User: The target is the core-binding (CB) domain-containing protein from Lachnospiraceae: MREYESCFALLIRDFIAYRKASGRWNEASYGPNLRVFDRFCAMNYPDSVHLTQEMVDRWCRQRDSETNNSCRSRIYVVYSFIKYLR

The starting antibody Fv, with heavy (HC) and light (LC) chains each numbered sequentially, is: VH: EVQLQQSGAELVRPGASVKLSCTASGFTYTDVPMHWVKQRPEQGLEWIGRINRKLGITRYAPKFQDKATITADTSSNTAYLQLSSLTSEDTAVYYCTRMEFLGDYIYSYWGQGTTLTVSS VL: DIQMTQTTSSLSASLGDRVTISCRASQDISDNLNWYQQKPDGTVKLLIYYASNLESGVPSRFSGSGSGTDYSLTISNLEQEDIATYFCQQYSPYSWTFGGGTKVEIK

Predicted starting complex, target first:
């Protein structure tokens, strides 16, 4: 999947453009996790038009097979995106 | 423990309506859609549609648009499938099911199925 | 609407055989495909997700392959407990479609 398909697709593209414009976007570090987040939203919550607390709580929950560092990395880009939307 | 518990078997006459139920328990996340699937005897599975139980928003396969009505009661974590104008083609096992996407993983949960027999 | 076709509706094989079940989509589904096992009692269990990923607790003799429109489920060493019907499924935010199923029996 090379496009964003959730209801946040346009906002995600705007966020990436904002970060690139200020030199604060690393595609290798952030791109994959943001794409996984988009798919998570699109597939689990196809009818949502807002980011809900349930979506955030579920995304942030450490998975059984996940190291602490992997969990932090996965959460970071989405936390940055949420902060951008405020 | 997580569970999808479906209502018991139904025997109904042609032309009647029926309402099947599916109660979810043990799930943390309620916004994930509940789906209904039909399986006729010796046949494959057919997706009927889904509901977001919290928002009440539904989506149907075109084939079931005029046959099925999916509703929910959020206070009891129950989804319903209503089938109208029953014919022998509606004789099937009906499953409720839920699919969760979690990073690199997919989790699939299925009810035990409800047998509907439409007979005169 | 995306159609999923399993051309083989039933097959018989011996214990220990390698069994391959095919599934074809009417258009590219980008590996958004699951394989399910349905036991004779009606119990449905996810085996393979995203075309090739093995679900937790599923024996390694099961594997999934393919891409685009053509997908396969392989059982490398058929065991008695593998007697079941196997379904492929495509999924998207908009709809699901299942294949017609392939029933596996022991000769």
């Amino acid at each position: 999947m090379r496009e964003y398909e959730s209801c946040f697709a346009l906002l995600i593209r705007d966020f990436i453009a904002y970060r690139k414009a200020s030199g604060r976007w690393n595609e290798a570090s952030y791109g994959p996790n943001l794409r996984v987040f988009d798919r998570f939203c699109a597939m689990n919550y196809p009818d949502s038009v807002h980011l809900t607390q349930e979506m955030v709580d579920r995304w942030c929950r450490q998975r059984d097979s996940e190291t602490n560092n992997s969990c932090r990395s996965r959460i970071y880009v989405v936390y940055s995106f949420i902060k951008y939307l405020r | 423990e997580v569970q999808l518990q479906q209502s018991g078997a139904e025997l109904v006459r042609p032309g009647a309506s029926v309402k099947l139920s599916c109660t979810a328990s043990g799930f943390t996340y309620t916004d994930v859609p509940m789906h209904w699937v039909k399986q006729r005897p010796e046949q494959g599975l057919e997706w009927i549609g889904r509901i977001n139980r919290k928002l009440g928003i539904t989506r149907y396969a075109p084939k079931f648009q005029d046959k099925a009505t999916i509703t929910a009661d959020t206070s009891s974590n129950t989804a319903y499938l209503q089938l109208s104008s029953l014919t022998s083609e509606d004789t099937a096992v009906y499953y409720c099911t839920r699919m969760e996407f979690l990073g690199d993983y997919i989790y699939s949960y299925w009810g035990q199925g409800t047998t509907l027999t439409v007979s005169s | 609407d995306i159609q999923m076709t399993q051309t083989t509706s039933s097959l018989s094989a011996s214990l220990g055989d390698r069994v391959t079940i095919s599934c074809r989509a009417s258009q590219d589904i980008s590996d958004n495909l699951n394989w399910y096992q349905q036991k004779p009692d009606g119990t449905v269990k996810l085996l393979i997700y995203y075309a090739s990923n093995l679900e937790s607790g599923v024996p390694s003799r099961f594997s999934g392959s393919g891409s685009g429109t053509d997908y396969s489920l392989t059982i490398s060493n058929l065991e008695q407990e593998d007697i079941a019907t196997y379904f492929c499924q495509q999924y998207s935010p908009y709809s699901w479609t299942f294949g017609g199923g392939t029933k596996v029996e022991i000769k």

Model: All structures and binding effects discussed here are computed, not measured.

User: HC G103 only grazes target V36 and R63, and LC S30 grazes target M1. Is it correct that HC G103Q/LC S30N outperforms the starting design?

Model: Correct; it is predicted to bind better and becomes the incumbent. HC Q103 packs against target R74 and HC Y105 gains contact with R63, though LC N32 loses its hydrogen bond to target R39. LC N30 merely brushes target E3 and E5. Glutamine plausibly fills space that glycine leaves empty, but the two changes share the credit.

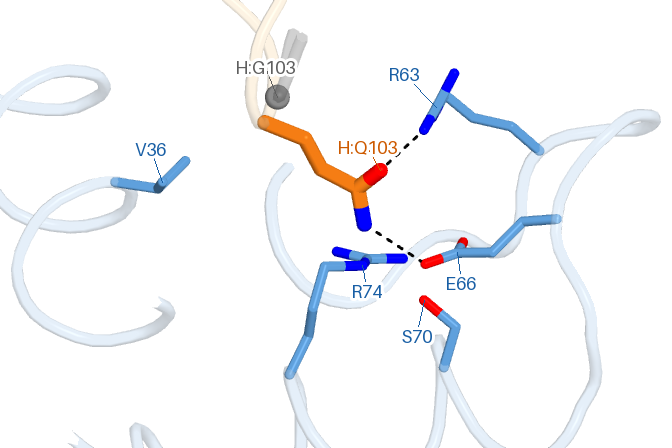
HC G103Q near target V36, R63, E66, S70 and R74, with the old residue gray, the new one orange and the target's residues blue. Dashes in these pictures mark polar contacts in a single prediction; only those that persist from model to model count as bonds in the text.

User: HC V32 lightly touches target N44 and R58, and HC N52 brushes target D47. Is the HC V32F/N52D version a better binder than the incumbent?

Model: Yes, it's the better binder in the predictions, and both changes carry forward. HC F32 lies against target N44 and Y45, while HC D31 trades its Y45 contact for a salt bridge to target R58. HC D52 sits near the like charge of target D47, so the added aromatic packing and salt bridge may outweigh some repulsion.

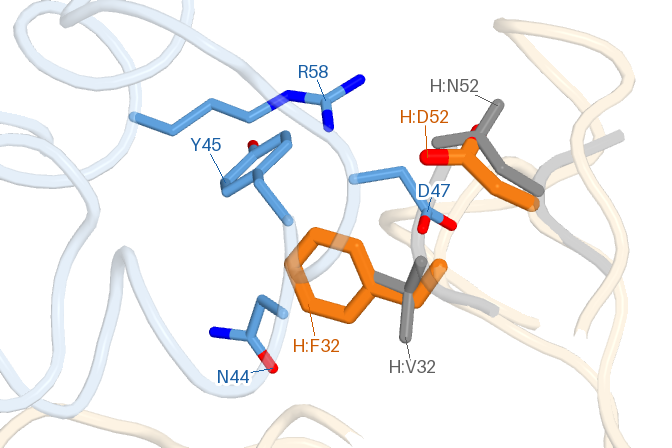
HC V32F/N52D beside target N44, Y45, D47 and R58.

User: HC D31 pairs with target R58 but lies near the acidic target E54. Does HC D31N make this a weaker binder?

Model: Yes, it is predicted to be weaker, so the incumbent stays. HC N31 packs against target E54 and hydrogen-bonds to it, but a neutral amide cannot form the salt bridge. Pairing with target R58 seems worth more than relieving the repulsion.

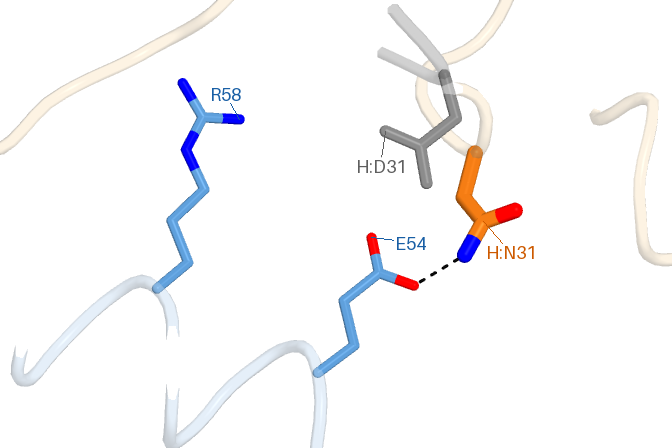
HC D31N with target E54 and R58.

User: HC K54 forms a salt bridge with target E54. HC F101 packs against target R39, M43 and N44, with a backbone hydrogen bond to N44. Is it correct that HC K54Y/F101I outperforms the incumbent?

Model: Incorrect; it is predicted to underperform by a wide margin. HC Y54 rests on target T52 without the salt bridge. HC I101 keeps the backbone bond but packs only against target M43, and HC D31 also loses its salt bridge. Lost charge pairing and a smaller packing surface probably both contribute.

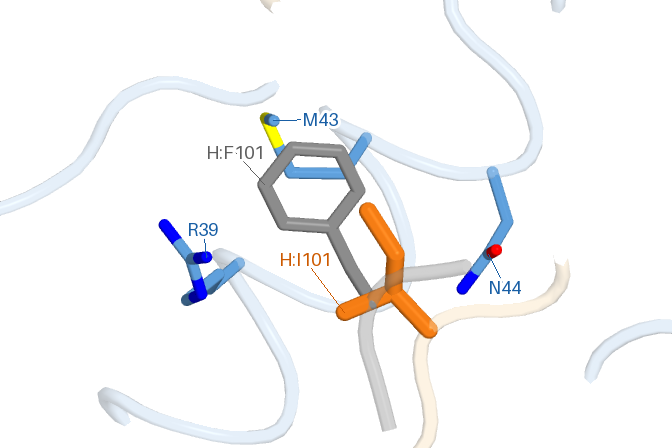
HC F101I beside target R39, M43 and N44.

User: HC I57 rests on target D47, and HC F101 spans target R39, M43 and N44. Is HC I57A/F101V a better binder?

Model: No, it's a poorer binder as modelled. HC A57 still reaches target D47, but HC V101 retains only the M43 packing and N44 backbone bond. The salt bridges from HC D31 and K54 disappear too. Valine may be too small to replace the ring, though its effect isn't isolated.

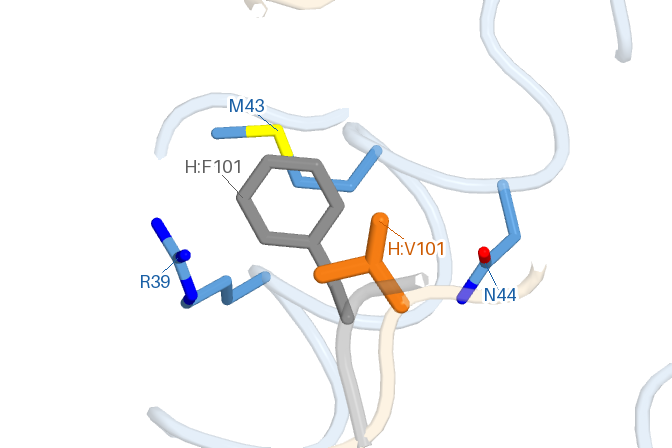
HC F101V beside target R39, M43 and N44.

User: LC Y50 lies against target R39, and LC Y91 against target M43. Does LC Y50T/Y91E weaken binding?

Model: Yes, predicted binding is far weaker. No reliable bound arrangement emerges, so the new contacts are unknown. A charged glutamate may suit the nonpolar target M43 poorly, and threonine may be too short for R39, but either change could be responsible.

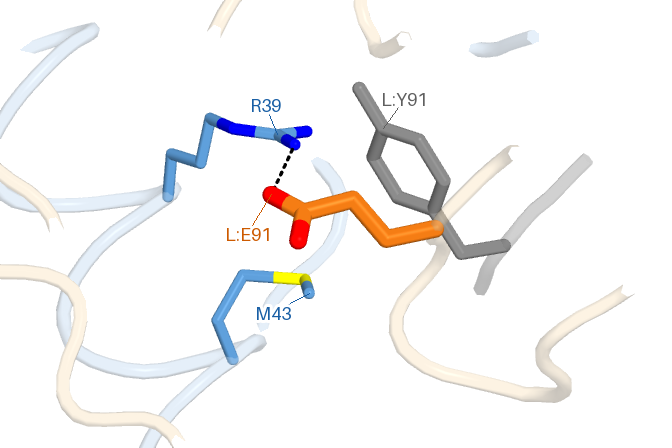
LC Y91E with target R39 and M43.

User: HC T28 skims target R61, and HC Y29 packs against target R58. Is it correct that HC T28L/Y29S outperforms the incumbent?

Model: Incorrect; it is expected to underperform. Neither new residue holds a consistent contact with the target. Serine cannot offer arginine the broad face of a tyrosine ring, which is the likelier cost of the two.

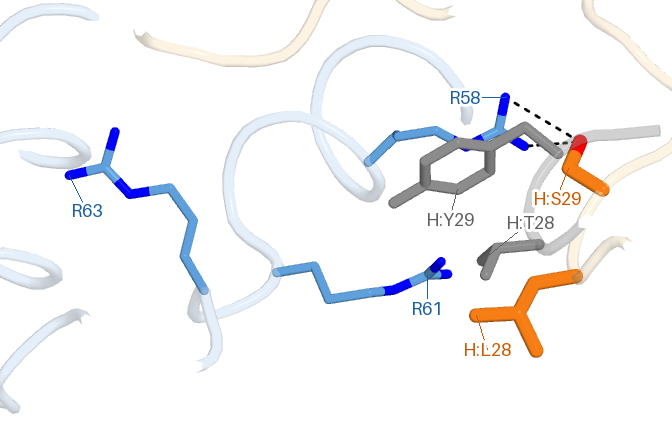
HC T28L/Y29S near target R58, R61 and R63.

User: HC L55 packs against target D47, and HC F101 covers target R39, M43 and N44. Is the HC L55V/F101I version a better binder?

Model: No, it's predicted to be a much poorer one. The shorter HC V55 hardly reaches target D47, and HC I101 again packs only against M43, keeping its backbone bond. The HC D31 and K54 salt bridges also go, suggesting that the disturbance spreads beyond the changed positions.

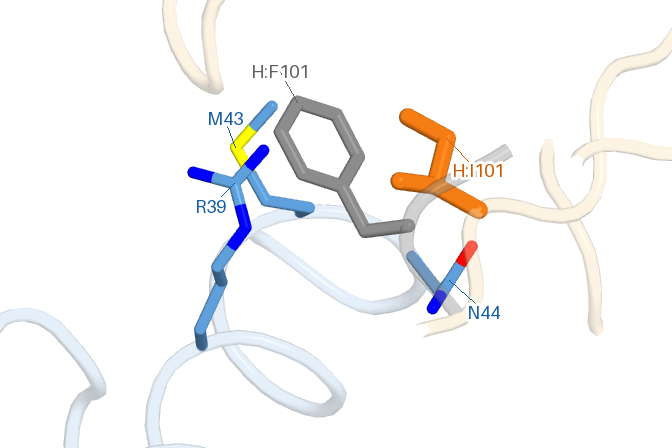
HC F101I with target R39, M43 and N44.

User: What about HC D31E/F101Y, at the residues that pair with target R58 and cover target R39, M43 and N44? Does that weaken binding?

Model: Yes, the computed binding is weaker. HC E31 contacts target Y45, T52 and E54 but no longer bridges to R58. HC Y101 gains a hydrogen bond to target R39 while losing its packing on N44, and HC K54 loses its salt bridge. Keeping charge and aromatic character apparently isn't enough when the geometry changes.

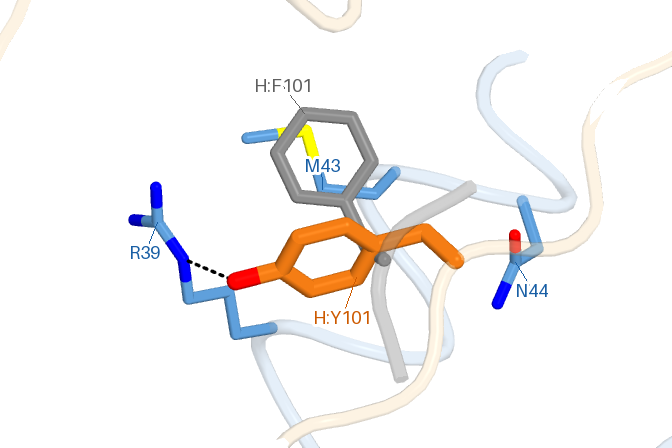
HC F101Y beside target R39, M43 and N44.

User: HC D31 bridges to target R58, and LC P93 sits against target A42 and M43. Is it correct that HC D31W/LC P93F outperforms the incumbent?

Model: Incorrect; it falls far behind in the predictions. The binder shifts on the target, HC W31 packs against target E54 without a salt bridge, and LC F93 finds no lasting contact. HC F32 and F101 also lose some packing. Either bulky ring could be upsetting the fit.

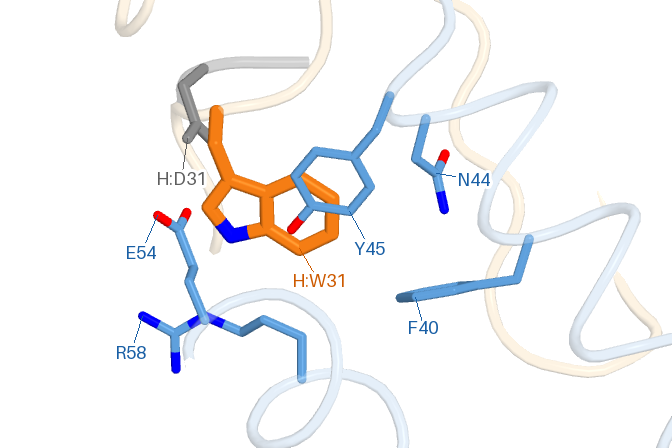
HC D31W near target F40, N44, Y45, E54 and R58.

User: LC S92 just touches target M43, which HC F101 covers along with R39 and N44. Is HC F101Y/LC S92N a better binder?

Model: No, it's modelled as a poorer binder. LC N92 still only brushes target M43. HC Y101 keeps M43 and N44 this time but loses R39, and the HC D31 and K54 salt bridges break. Neither tyrosine variant packs against all three target residues, hinting that the hydroxyl is awkward to accommodate.

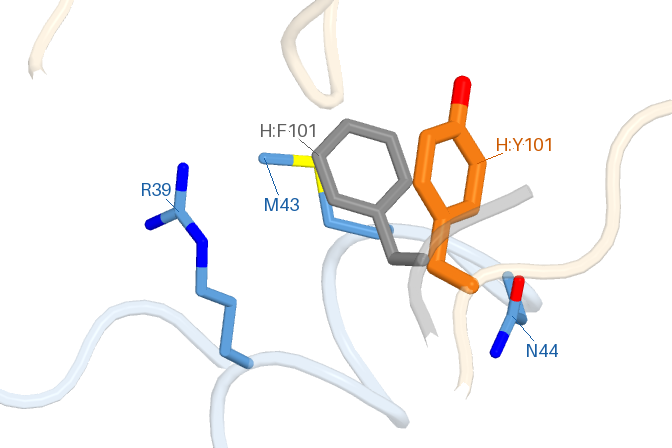
HC F101Y with target R39, M43 and N44.

User: HC Y29 leans on target R58, and LC P93 on target A42 and M43. Does HC Y29N/LC P93V make the binder weaker?

Model: Yes, much weaker by prediction. The binder has no dependable placement, so no new contacts can be described. Removing both the aromatic ring and the rigid proline may loosen two separate anchors.

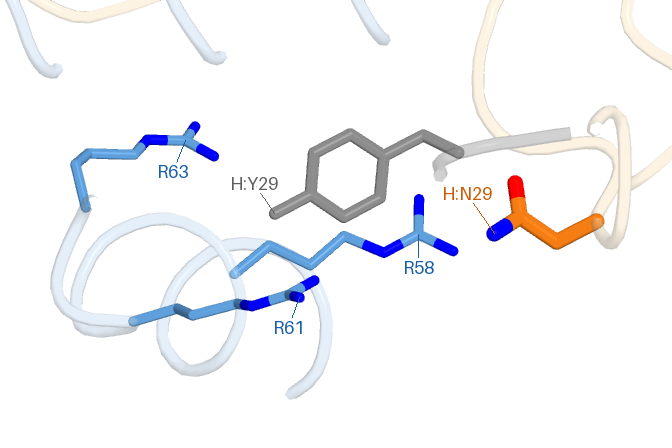
HC Y29N near target R58, R61 and R63, with the variant overlaid on the earlier design's pose.

User: LC Y50 packs against target R39. Is it correct that LC Y50L alone outperforms the incumbent?

Model: Correct; it is predicted to outperform it and becomes the new incumbent. LC L50 still packs against target R39, while LC N30 loses a hydrogen bond to target E5. These contacts don't explain the gain, though they suggest that this position needs no aromatic ring.

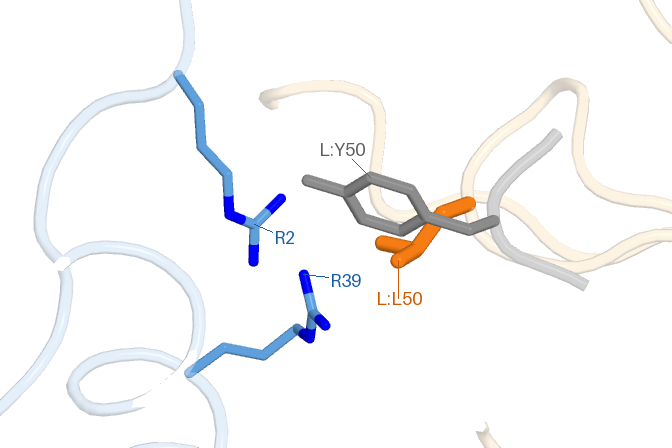
LC Y50L with target R2 and R39.

User: HC D52 lies near the like-charged target D47. HC Q103 now hydrogen-bonds to the backbone of target R58 and W59 and packs against W59, R63 and R74. Is the double reversion HC D52N/Q103G a better binder?

Model: No, it's expected to be poorer. HC N52 only brushes target D47, and HC G103 grazes target V36, W59 and R63. HC L55 also loses its contact with target D47. Losing glutamine's hydrogen bonds and packing probably outweighs any relief from repulsion, though the reversions aren't separated.

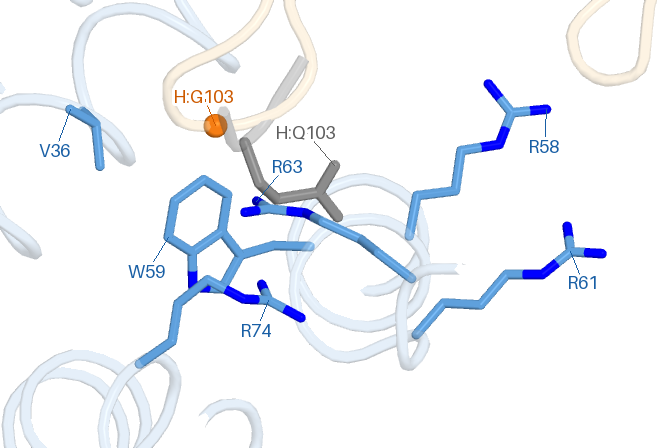
HC Q103G among target V36, R58, W59, R61, R63 and R74.

User: LC P93 packs against target A42 and M43. Does LC P93I alone weaken binding?

Model: Yes, predicted binding is far weaker. LC I93 keeps no stable target contact and the binder moves, costing HC F101 its packing on target N44 and HC Q103 its bond to the target R58 backbone. Since phenylalanine and valine also appear in much weaker variants, proline's compact shape and backbone constraint probably matter more than hydrophobicity.

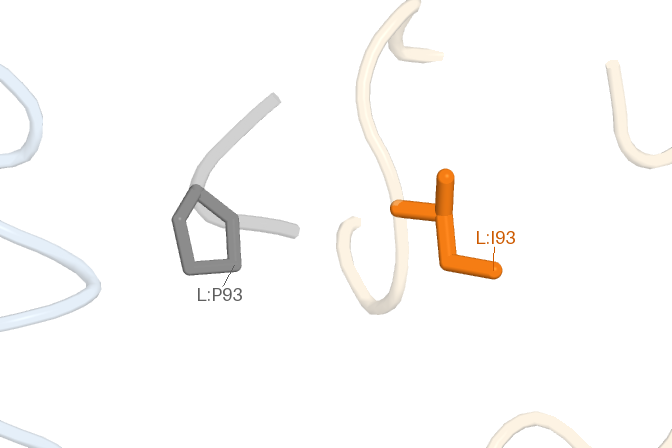
LC P93I, with the old binder overlaid on the new pose and no target residue close enough to draw.

User: Which design is best overall, and what does this target want?

Model: The best carries HC V32F/N52D/G103Q and LC S30N/Y50L, and is predicted to bind far better than the start, with a confidently modelled interface: VH: EVQLQQSGAELVRPGASVKLSCTASGFTYTDFPMHWVKQRPEQGLEWIGRIDRKLGITRYAPKFQDKATITADTSSNTAYLQLSSLTSEDTAVYYCTRMEFLQDYIYSYWGQGTTLTVSS VL: DIQMTQTTSSLSASLGDRVTISCRASQDINDNLNWYQQKPDGTVKLLIYLASNLESGVPSRFSGSGSGTDYSLTISNLEQEDIATYFCQQYSPYSWTFGGGTKVEIK

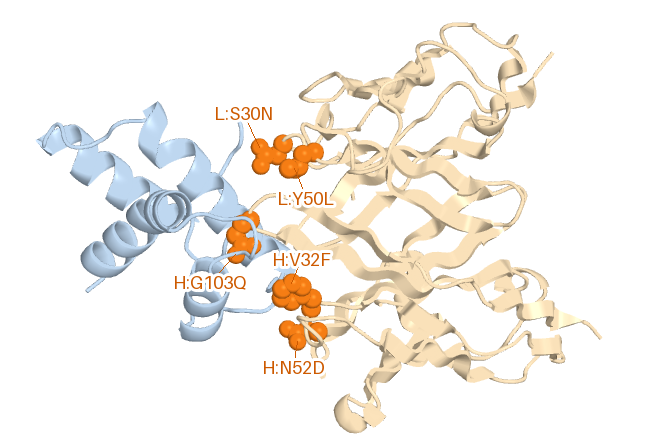
The final complex, with the target pale blue, the binder pale orange and side chains that differ from the start as orange spheres.

The predictions favor close packing on target R39 and A42 through Y45: phenylalanine at HC 32 and 101, leucine at LC 50, tyrosine at LC 91 and proline at LC 93. Around target R58, they favor aspartate at HC 31 for the salt bridge, an aromatic ring at HC 29, and glutamine at HC 103 to reach the backbone and nearby W59, R63 and R74. Further salt bridges join HC R50, K54 and D104 to target D47, E54 and R63, respectively, while LC N30 and N32 hydrogen-bond to the target's N-terminal residues.

They disfavor replacing LC P93 or giving up the HC D31 salt bridge, each supported by a single change. From paired changes only, they also argue against replacing HC F101, even with tyrosine, shrinking HC Y29, or placing a charge against target M43.